# Reshaping a nanobody against a bacterial Hpt domain-containing protein

Target, a bacterial Hpt domain-containing protein: MTGDGLSSPVDLSYLQEYTDGDTEMIASLLDVFRETVSESLEVLKSAIQDPSMASWKSAAHKLKGAAGYVGATHMKALCDTAQNMDEGTLEEKQARFNEILYSYERVTLFLKERKL

Starting nanobody, numbered sequentially along the chain: QVQLVETGGGLVQAGGSLRLSCAASGRLTDETIVAWFRQAPGTEREFVALILDEDFILYADSVKGRFVISRDNDKNMAYLQMNSLKSEDTAIYYCGAKEHDPRHIGGRPSRYAYWGQGTQVTVSS

Predicted complex (target, then binder):
Amino acid sequence: MTGDGLSSPVDLSYLQEYTDGDTEMIASLLDVFRETVSESLEVLKSAIQDPSMASWKSAAHKLKGAAGYVGATHMKALCDTAQNMDEGTLEEKQARFNEILYSYERVTLFLKERKL
Amino acid sequence: QVQLVETGGGLVQAGGSLRLSCAASGRLTDETIVAWFRQAPGTEREFVALILDEDFILYADSVKGRFVISRDNDKNMAYLQMNSLKSEDTAIYYCGAKEHDPRHIGGRPSRYAYWGQGTQVTVSS
Repeated sequence: MTGDGLSSPVDLSYLQEYTDGDTEMIASLLDVFRETVSESLEVLKSAIQDPSMASWKSAAHKLKGAAGYVGATHMKALCDTAQNMDEGTLEEKQARFNEILYSYERVTLFLKERKL
Repeated sequence: QVQLVETGGGLVQAGGSLRLSCAASGRLTDETIVAWFRQAPGTEREFVALILDEDFILYADSVKGRFVISRDNDKNMAYLQMNSLKSEDTAIYYCGAKEHDPRHIGGRPSRYAYWGQGTQVTVSS
């Protein structure tokens, strides 16, 4: 395993293999990723104030799946942690949300630098 | 074994709409990818759209914004709503199914083990 794969916000080798190197498929997958993350982050943010964990877990699950499809392994791990919360204070949920938002911003910058 | 049957093809004027259906004899699960491909005379079978679930749908650039893929696992059905049809959409449309493989998404026909017989879509000017 190369050091590039471990340090990158997105595992491009995985993405290439997953799509059989099809550049249109990669672009489509990244578009779906952005749409899903944008929608699910809004739901996750709103769920911070909700004493029920149902919306929180559902949004975290969708974020985890989307991150997995594009090889965003660190973001996926953060979403997995959020999904597995059985309960959480407002402060704990805010911290989990902020970590995920930051990881998504890193993914976005990484992709922009590569014209993806 | 899964058998697939496409229906809903026909002749339609440019700008018109058609809805294709794909009926599966076996169970479609949340781990089954259903895809539509098409083949015009003298060409290879090309990717149109695939769906795993409502949050995992991909389209070919040529149909994005005009076609909508959907599925109903309870009815073992998948659908392709085709709007704003153009003459270049004329083809035999095929439904394919495969189990989702986290190493290979399935944008190529060779990744699919099960296919229907196809349904002809003809778009006239």

All structures and effects described here came from computation, and none was measured by experiment.

## Step 1: Tyr59

Threonine in place of the nanobody's Tyr59 left the ranking about level. This CDR2 residue had hydrogen-bonded to target Ser28 through its backbone, whereas threonine only grazed Ser28. Neither the ring nor that bond seemed essential. The starting design remained the template, meaning the best design so far, on which each step built.

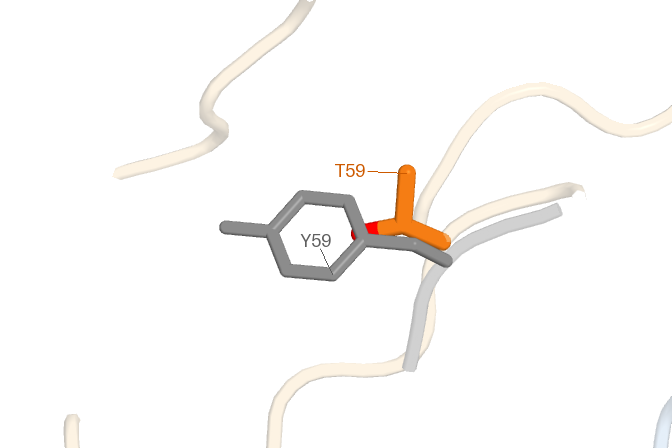
Threonine in place of Tyr59, with no target residue near enough to draw; close-ups show old side chains in gray, new ones in orange and target residues in blue. In every panel, a dashed line is a polar contact in that particular model; some don't hold up in repeat predictions, and the text doesn't count them.

## Step 2: Asp55

With tryptophan in place of Asp55 in CDR2, the nanobody ranked far worse. Aspartate had formed a salt bridge with target Lys62, and the variant could not be placed reliably on the target. The large indole may have been too bulky to fit beside that lysine.

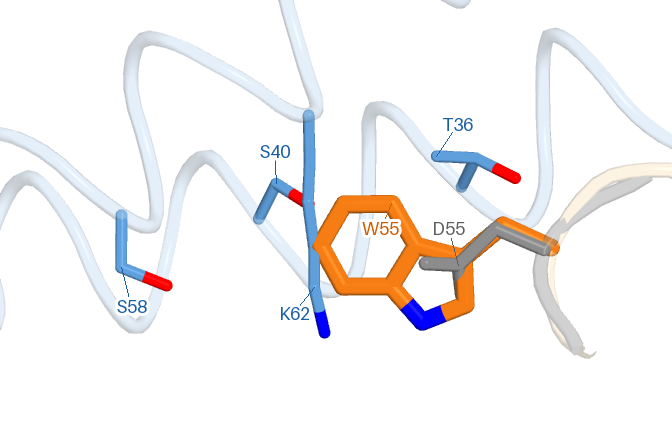
Tryptophan in place of Asp55, overlaid on the template's pose near target Thr36, Ser40, Ser58 and Lys62.

## Step 3: Phe56

Leucine in place of Phe56 came out ahead in the prediction and became the template. Phenylalanine had rested against target Tyr18, Leu29 and Tyr69, of which leucine kept only Tyr69. Nanobody Ile105 also lost target Met25, but nanobody Glu54 gained a salt bridge to target Lys62. A more compact hydrophobic side chain may have let CDR2 settle more favorably.

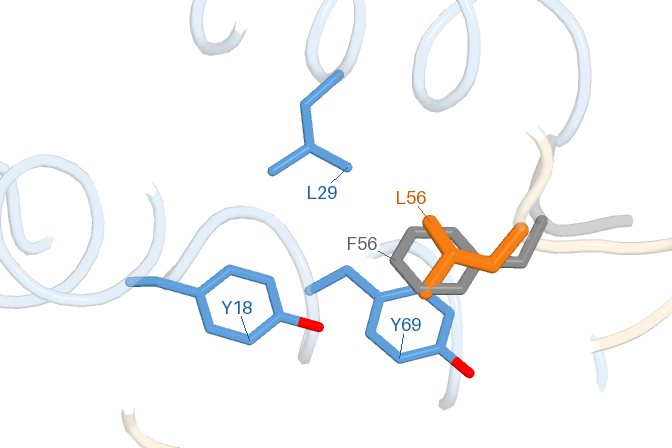
Leucine in place of Phe56, beside target Tyr18, Leu29 and Tyr69.

## Step 4: Ile57

Tyrosine in place of Ile57 was inferior by the score. Both residues merely brushed target Val32, so the effect was probably indirect. Neighboring CDR2 residues gained contacts with target Tyr69 and Leu29, but nanobody Glu54 and Asp55 lost their salt bridges to target Lys62, and His100 in CDR3 lost its hydrogen bond to target Tyr18. The loop appeared to have shifted at a net cost.

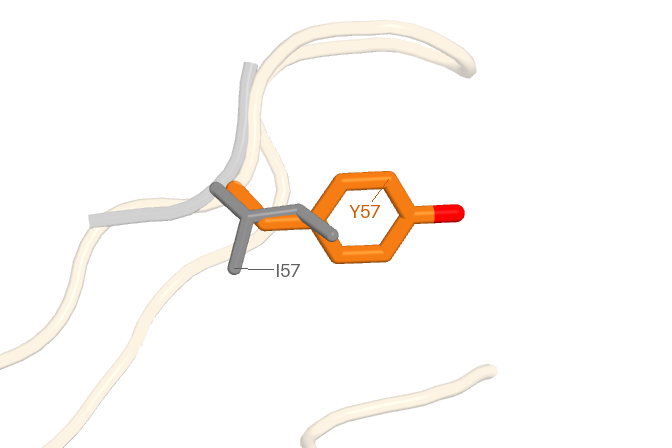
Tyrosine in place of Ile57, with no target residue close enough to show.

## Step 5: Leu58

Glutamate in place of Leu58 was expected to reduce affinity sharply. This CDR2 leucine had nestled against Met25, Ser28 and Leu29 on a target helix, and the variant had no dependable binding geometry. Burying a charge on this largely greasy patch was the likely problem.

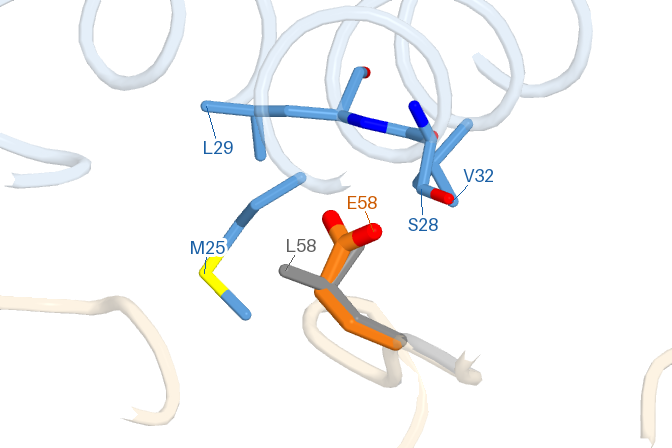
Glutamate in place of Leu58, overlaid on the template's pose near target Met25, Ser28, Leu29 and Val32.

## Step 6: Leu56

Glycine in place of Leu56 fell far behind in the prediction. Leucine had leaned on target Tyr69, and without it the modelled complex became uncertain. Removing the side chain presumably left a gap and loosened CDR2, so trimming this position had a limit.

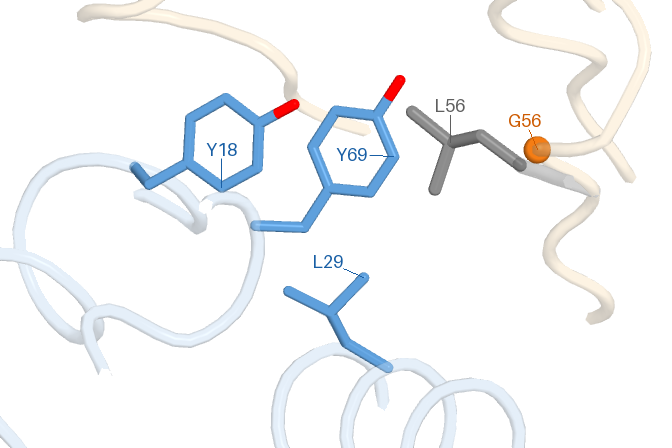
Glycine in place of Leu56, overlaid on the template's pose near target Tyr18, Leu29 and Tyr69.

## Step 7: Ile105

The design with tryptophan in place of Ile105 ranked much worse. This CDR3 isoleucine had lain against target Tyr18, with a hydrogen bond joining their backbones. No convincing arrangement emerged for tryptophan, whose rings may have crowded so close an approach.

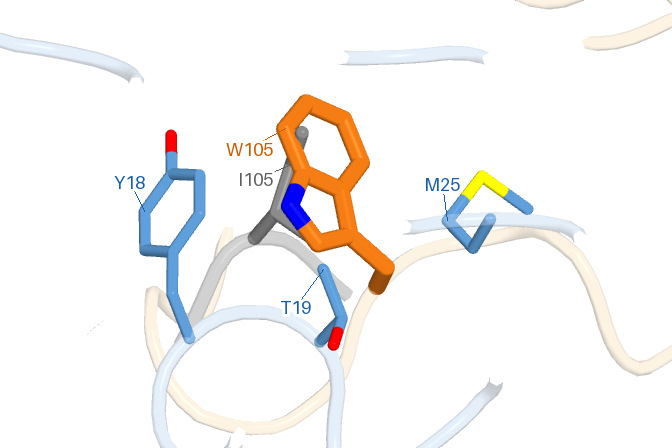
Tryptophan in place of Ile105, near target Tyr18, Thr19 and Met25.

## Step 8: Leu52 and Gly107

Alanine in place of Leu52, together with proline in place of Gly107, was expected to hurt badly. Leu52 in CDR2 had only skimmed target Tyr69, as had Gly107 in CDR3 with target Met25, yet the variant's placement was unreliable. Alanine could have removed support for one loop, or proline could have distorted the other; the paired mutations could not be judged separately.

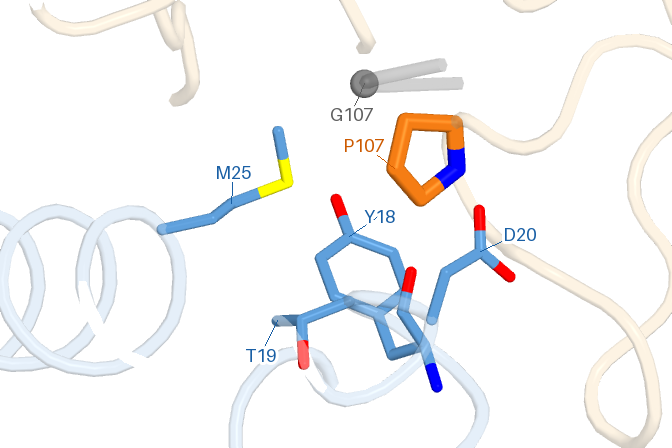
Proline in place of Gly107, one mutation of the pair, near target Tyr18, Thr19, Asp20 and Met25.

## Step 9: Ile105

Valine in place of Ile105 ranked worse. It preserved both the backbone hydrogen bond and the packing with target Tyr18, so the contacts did not explain the drop. Being a carbon shorter, it perhaps filled the space less well.

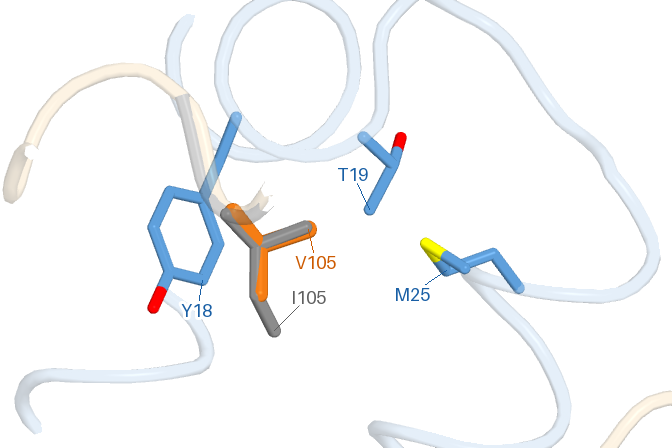
Valine in place of Ile105, beside target Tyr18, Thr19 and Met25.

## Step 10: Tyr59

Serine in place of Tyr59 made no real difference to the score, and the template was unchanged. Old and new residues alike made only glancing contact with target Ser28. As with threonine, the side chain seemed to matter little.

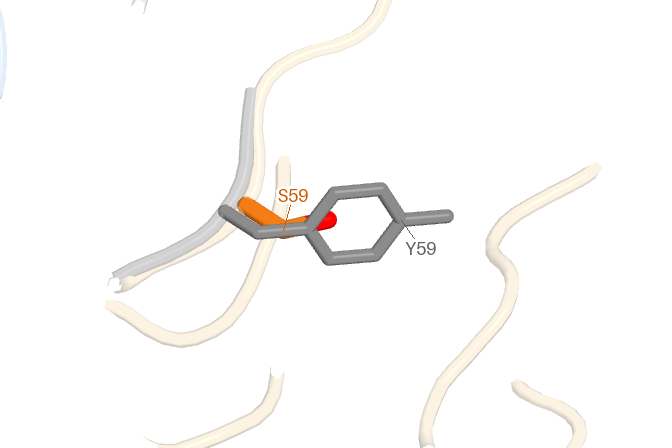
Serine in place of Tyr59, with no target residue within drawing range.

## Step 11: Asp55

Valine in place of Asp55 was expected to enhance affinity, and this design became the template. It traded the salt bridge with target Lys62 for packing against Thr36, Lys62, Ala66 and Tyr69. A lysine's long hydrocarbon stem can make a good partner for a small nonpolar group, which may explain the fit.

Nearby, nanobody Leu52 settled onto target Tyr69, Asp53 hydrogen-bonded to the same tyrosine, and Glu54 pressed against target Lys62. Nanobody His104 lost a hydrogen bond to the backbone of target Glu17.

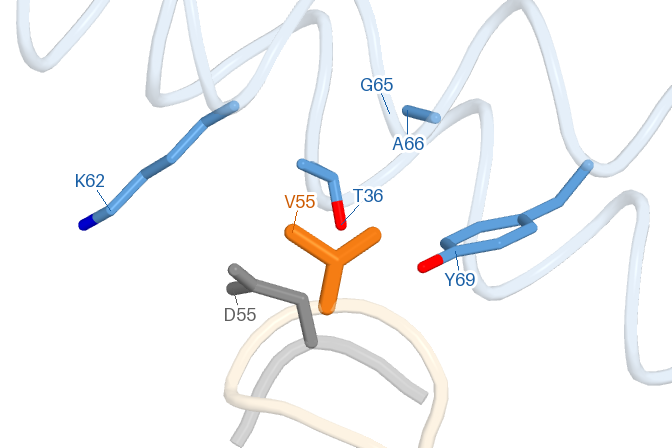
Valine in place of Asp55, among target Thr36, Lys62, Gly65, Ala66 and Tyr69.

## Step 12: Leu56

Methionine in place of Leu56 came out behind in the prediction. It reached target Tyr18 and Leu29 as well as Tyr69, much as phenylalanine had, while nanobody His100 stopped packing against Tyr18. The longer side chain may have competed with CDR3 for that surface. Touching more of the target was no advantage here.

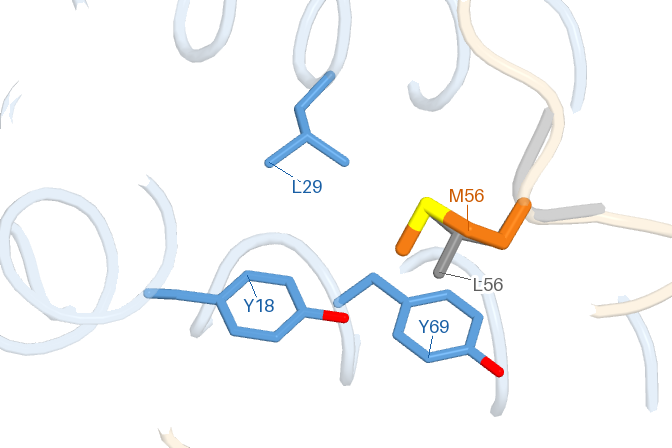
Methionine in place of Leu56, beside target Tyr18, Leu29 and Tyr69.

## Step 13: Pro102 and Arg111

Aspartate in place of Pro102, combined with asparagine in place of Arg111, was superior by the score, and both CDR3 mutations entered the template. Proline's backbone hydrogen bond to target Tyr14 and arginine's salt bridge to target Asp20 gave way to marginal contacts.

The gains lay elsewhere. Nanobody Arg103 exchanged a backbone hydrogen bond with target Tyr18 for a salt bridge with Glu17, and nanobody Ile105 added packing against target Met25 and Leu29. The loop had apparently reseated itself, though neither mutation could be credited alone.

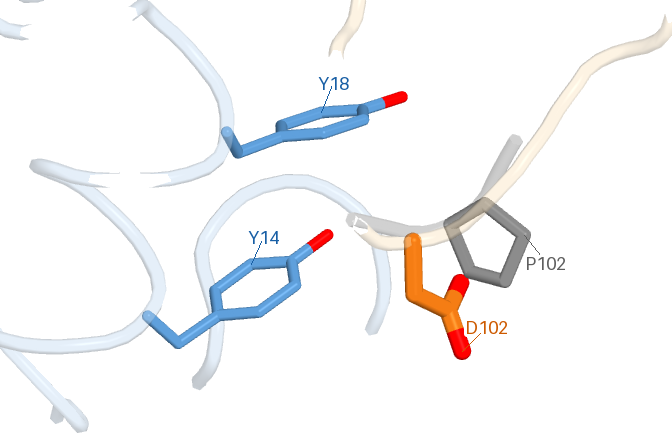
Aspartate in place of Pro102, one mutation of the pair, near target Tyr14 and Tyr18.

## Step 14: Ile105

Phenylalanine in place of Ile105 was far inferior by the score. It held on to target Tyr18, backbone hydrogen bond included, but lost Met25 and Leu29. Taken with tryptophan and valine, this suggested a site closely matched to isoleucine's size and shape.

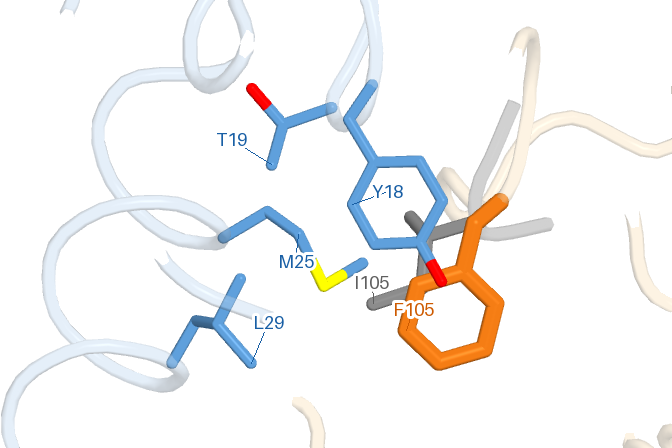
Phenylalanine in place of Ile105, near target Tyr18, Thr19, Met25 and Leu29.

## Step 15: Asn111

Isoleucine in place of Asn111 was expected to hurt. Asparagine had hardly reached target Asp20, and isoleucine made no consistent contact at all. Elsewhere, nanobody Arg103 lost its salt bridge to target Glu17, while nanobody Ile105 and Leu58 lost target Met25 and Val32, respectively. Asparagine may therefore have helped hold CDR3 in shape.

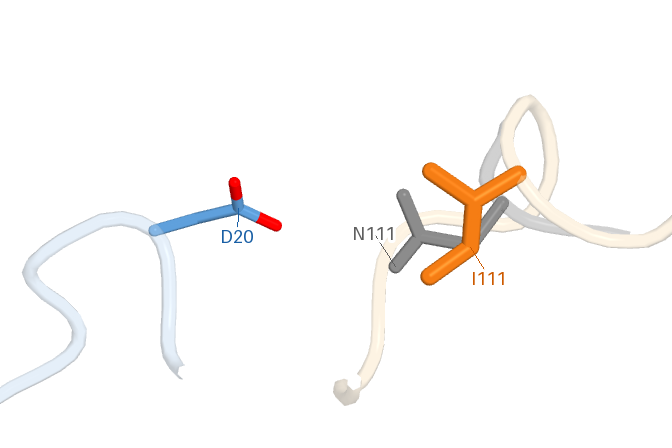
Isoleucine in place of Asn111, near target Asp20.

## Step 16: Val55

With threonine in place of Val55, the design ranked worse. Threonine kept target Thr36 and Lys62 but lost Ala66 and Tyr69, and nanobody Asp53 no longer packed against Tyr69. Because threonine is nearly valine's shape, with a hydroxyl replacing a methyl, the site probably preferred a nonpolar surface.

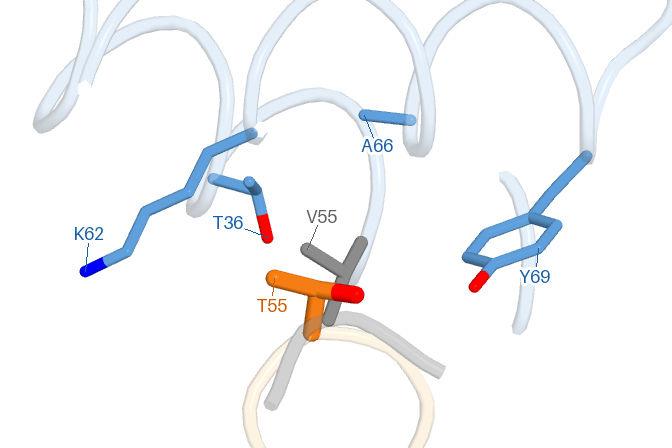
Threonine in place of Val55, among target Thr36, Lys62, Ala66 and Tyr69.

## What this target wants from a binder

The best design came from step 13 and carried Val55, Leu56, Asp102 and Asn111. It ranked far better than the starting nanobody, with a confidently predicted interface.

Final nanobody: QVQLVETGGGLVQAGGSLRLSCAASGRLTDETIVAWFRQAPGTEREFVALILDEVLILYADSVKGRFVISRDNDKNMAYLQMNSLKSEDTAIYYCGAKEHDDRHIGGRPSNYAYWGQGTQVTVSS

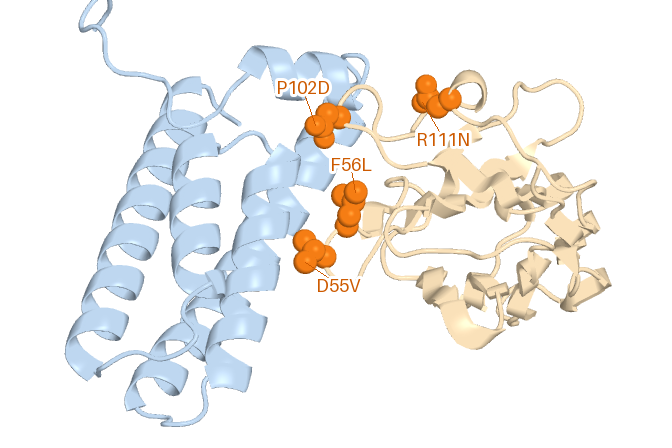
The final complex, with the target in pale blue, the nanobody in pale orange and the side chains that differ from the start as orange spheres.

The predictions favored small to medium aliphatic side chains at the heart of the interface. In CDR2, that meant Val55 against target Thr36, Lys62, Ala66 and Tyr69, Leu56 against Tyr69, and Leu58 against Met25, Ser28, Leu29 and Val32. In CDR3, it meant Ile105 against target Tyr18, Met25 and Leu29, with a backbone hydrogen bond to Tyr18.

Polar contacts surrounded this core in the model. Nanobody Glu54, Arg103 and Arg108 formed salt bridges with target Lys62, Glu17 and Asp20, respectively, while nanobody Asp53 and His100 hydrogen-bonded to target Tyr69 and Tyr18. These nanobody residues were never mutated themselves. Asp102 with Asn111 seemed to work through loop shape, and position 59 tolerated small polar residues.

On the nanobody, the predictions argued against aromatic rings at 55, 56, 57 and 105, polar groups at 55, a negative charge at 58 and isoleucine at 111. They also disfavored glycine or methionine at 56, valine at 105, and alanine at 52 paired with proline at 107. Overall, they favored a snug fit over extra bulk or reach.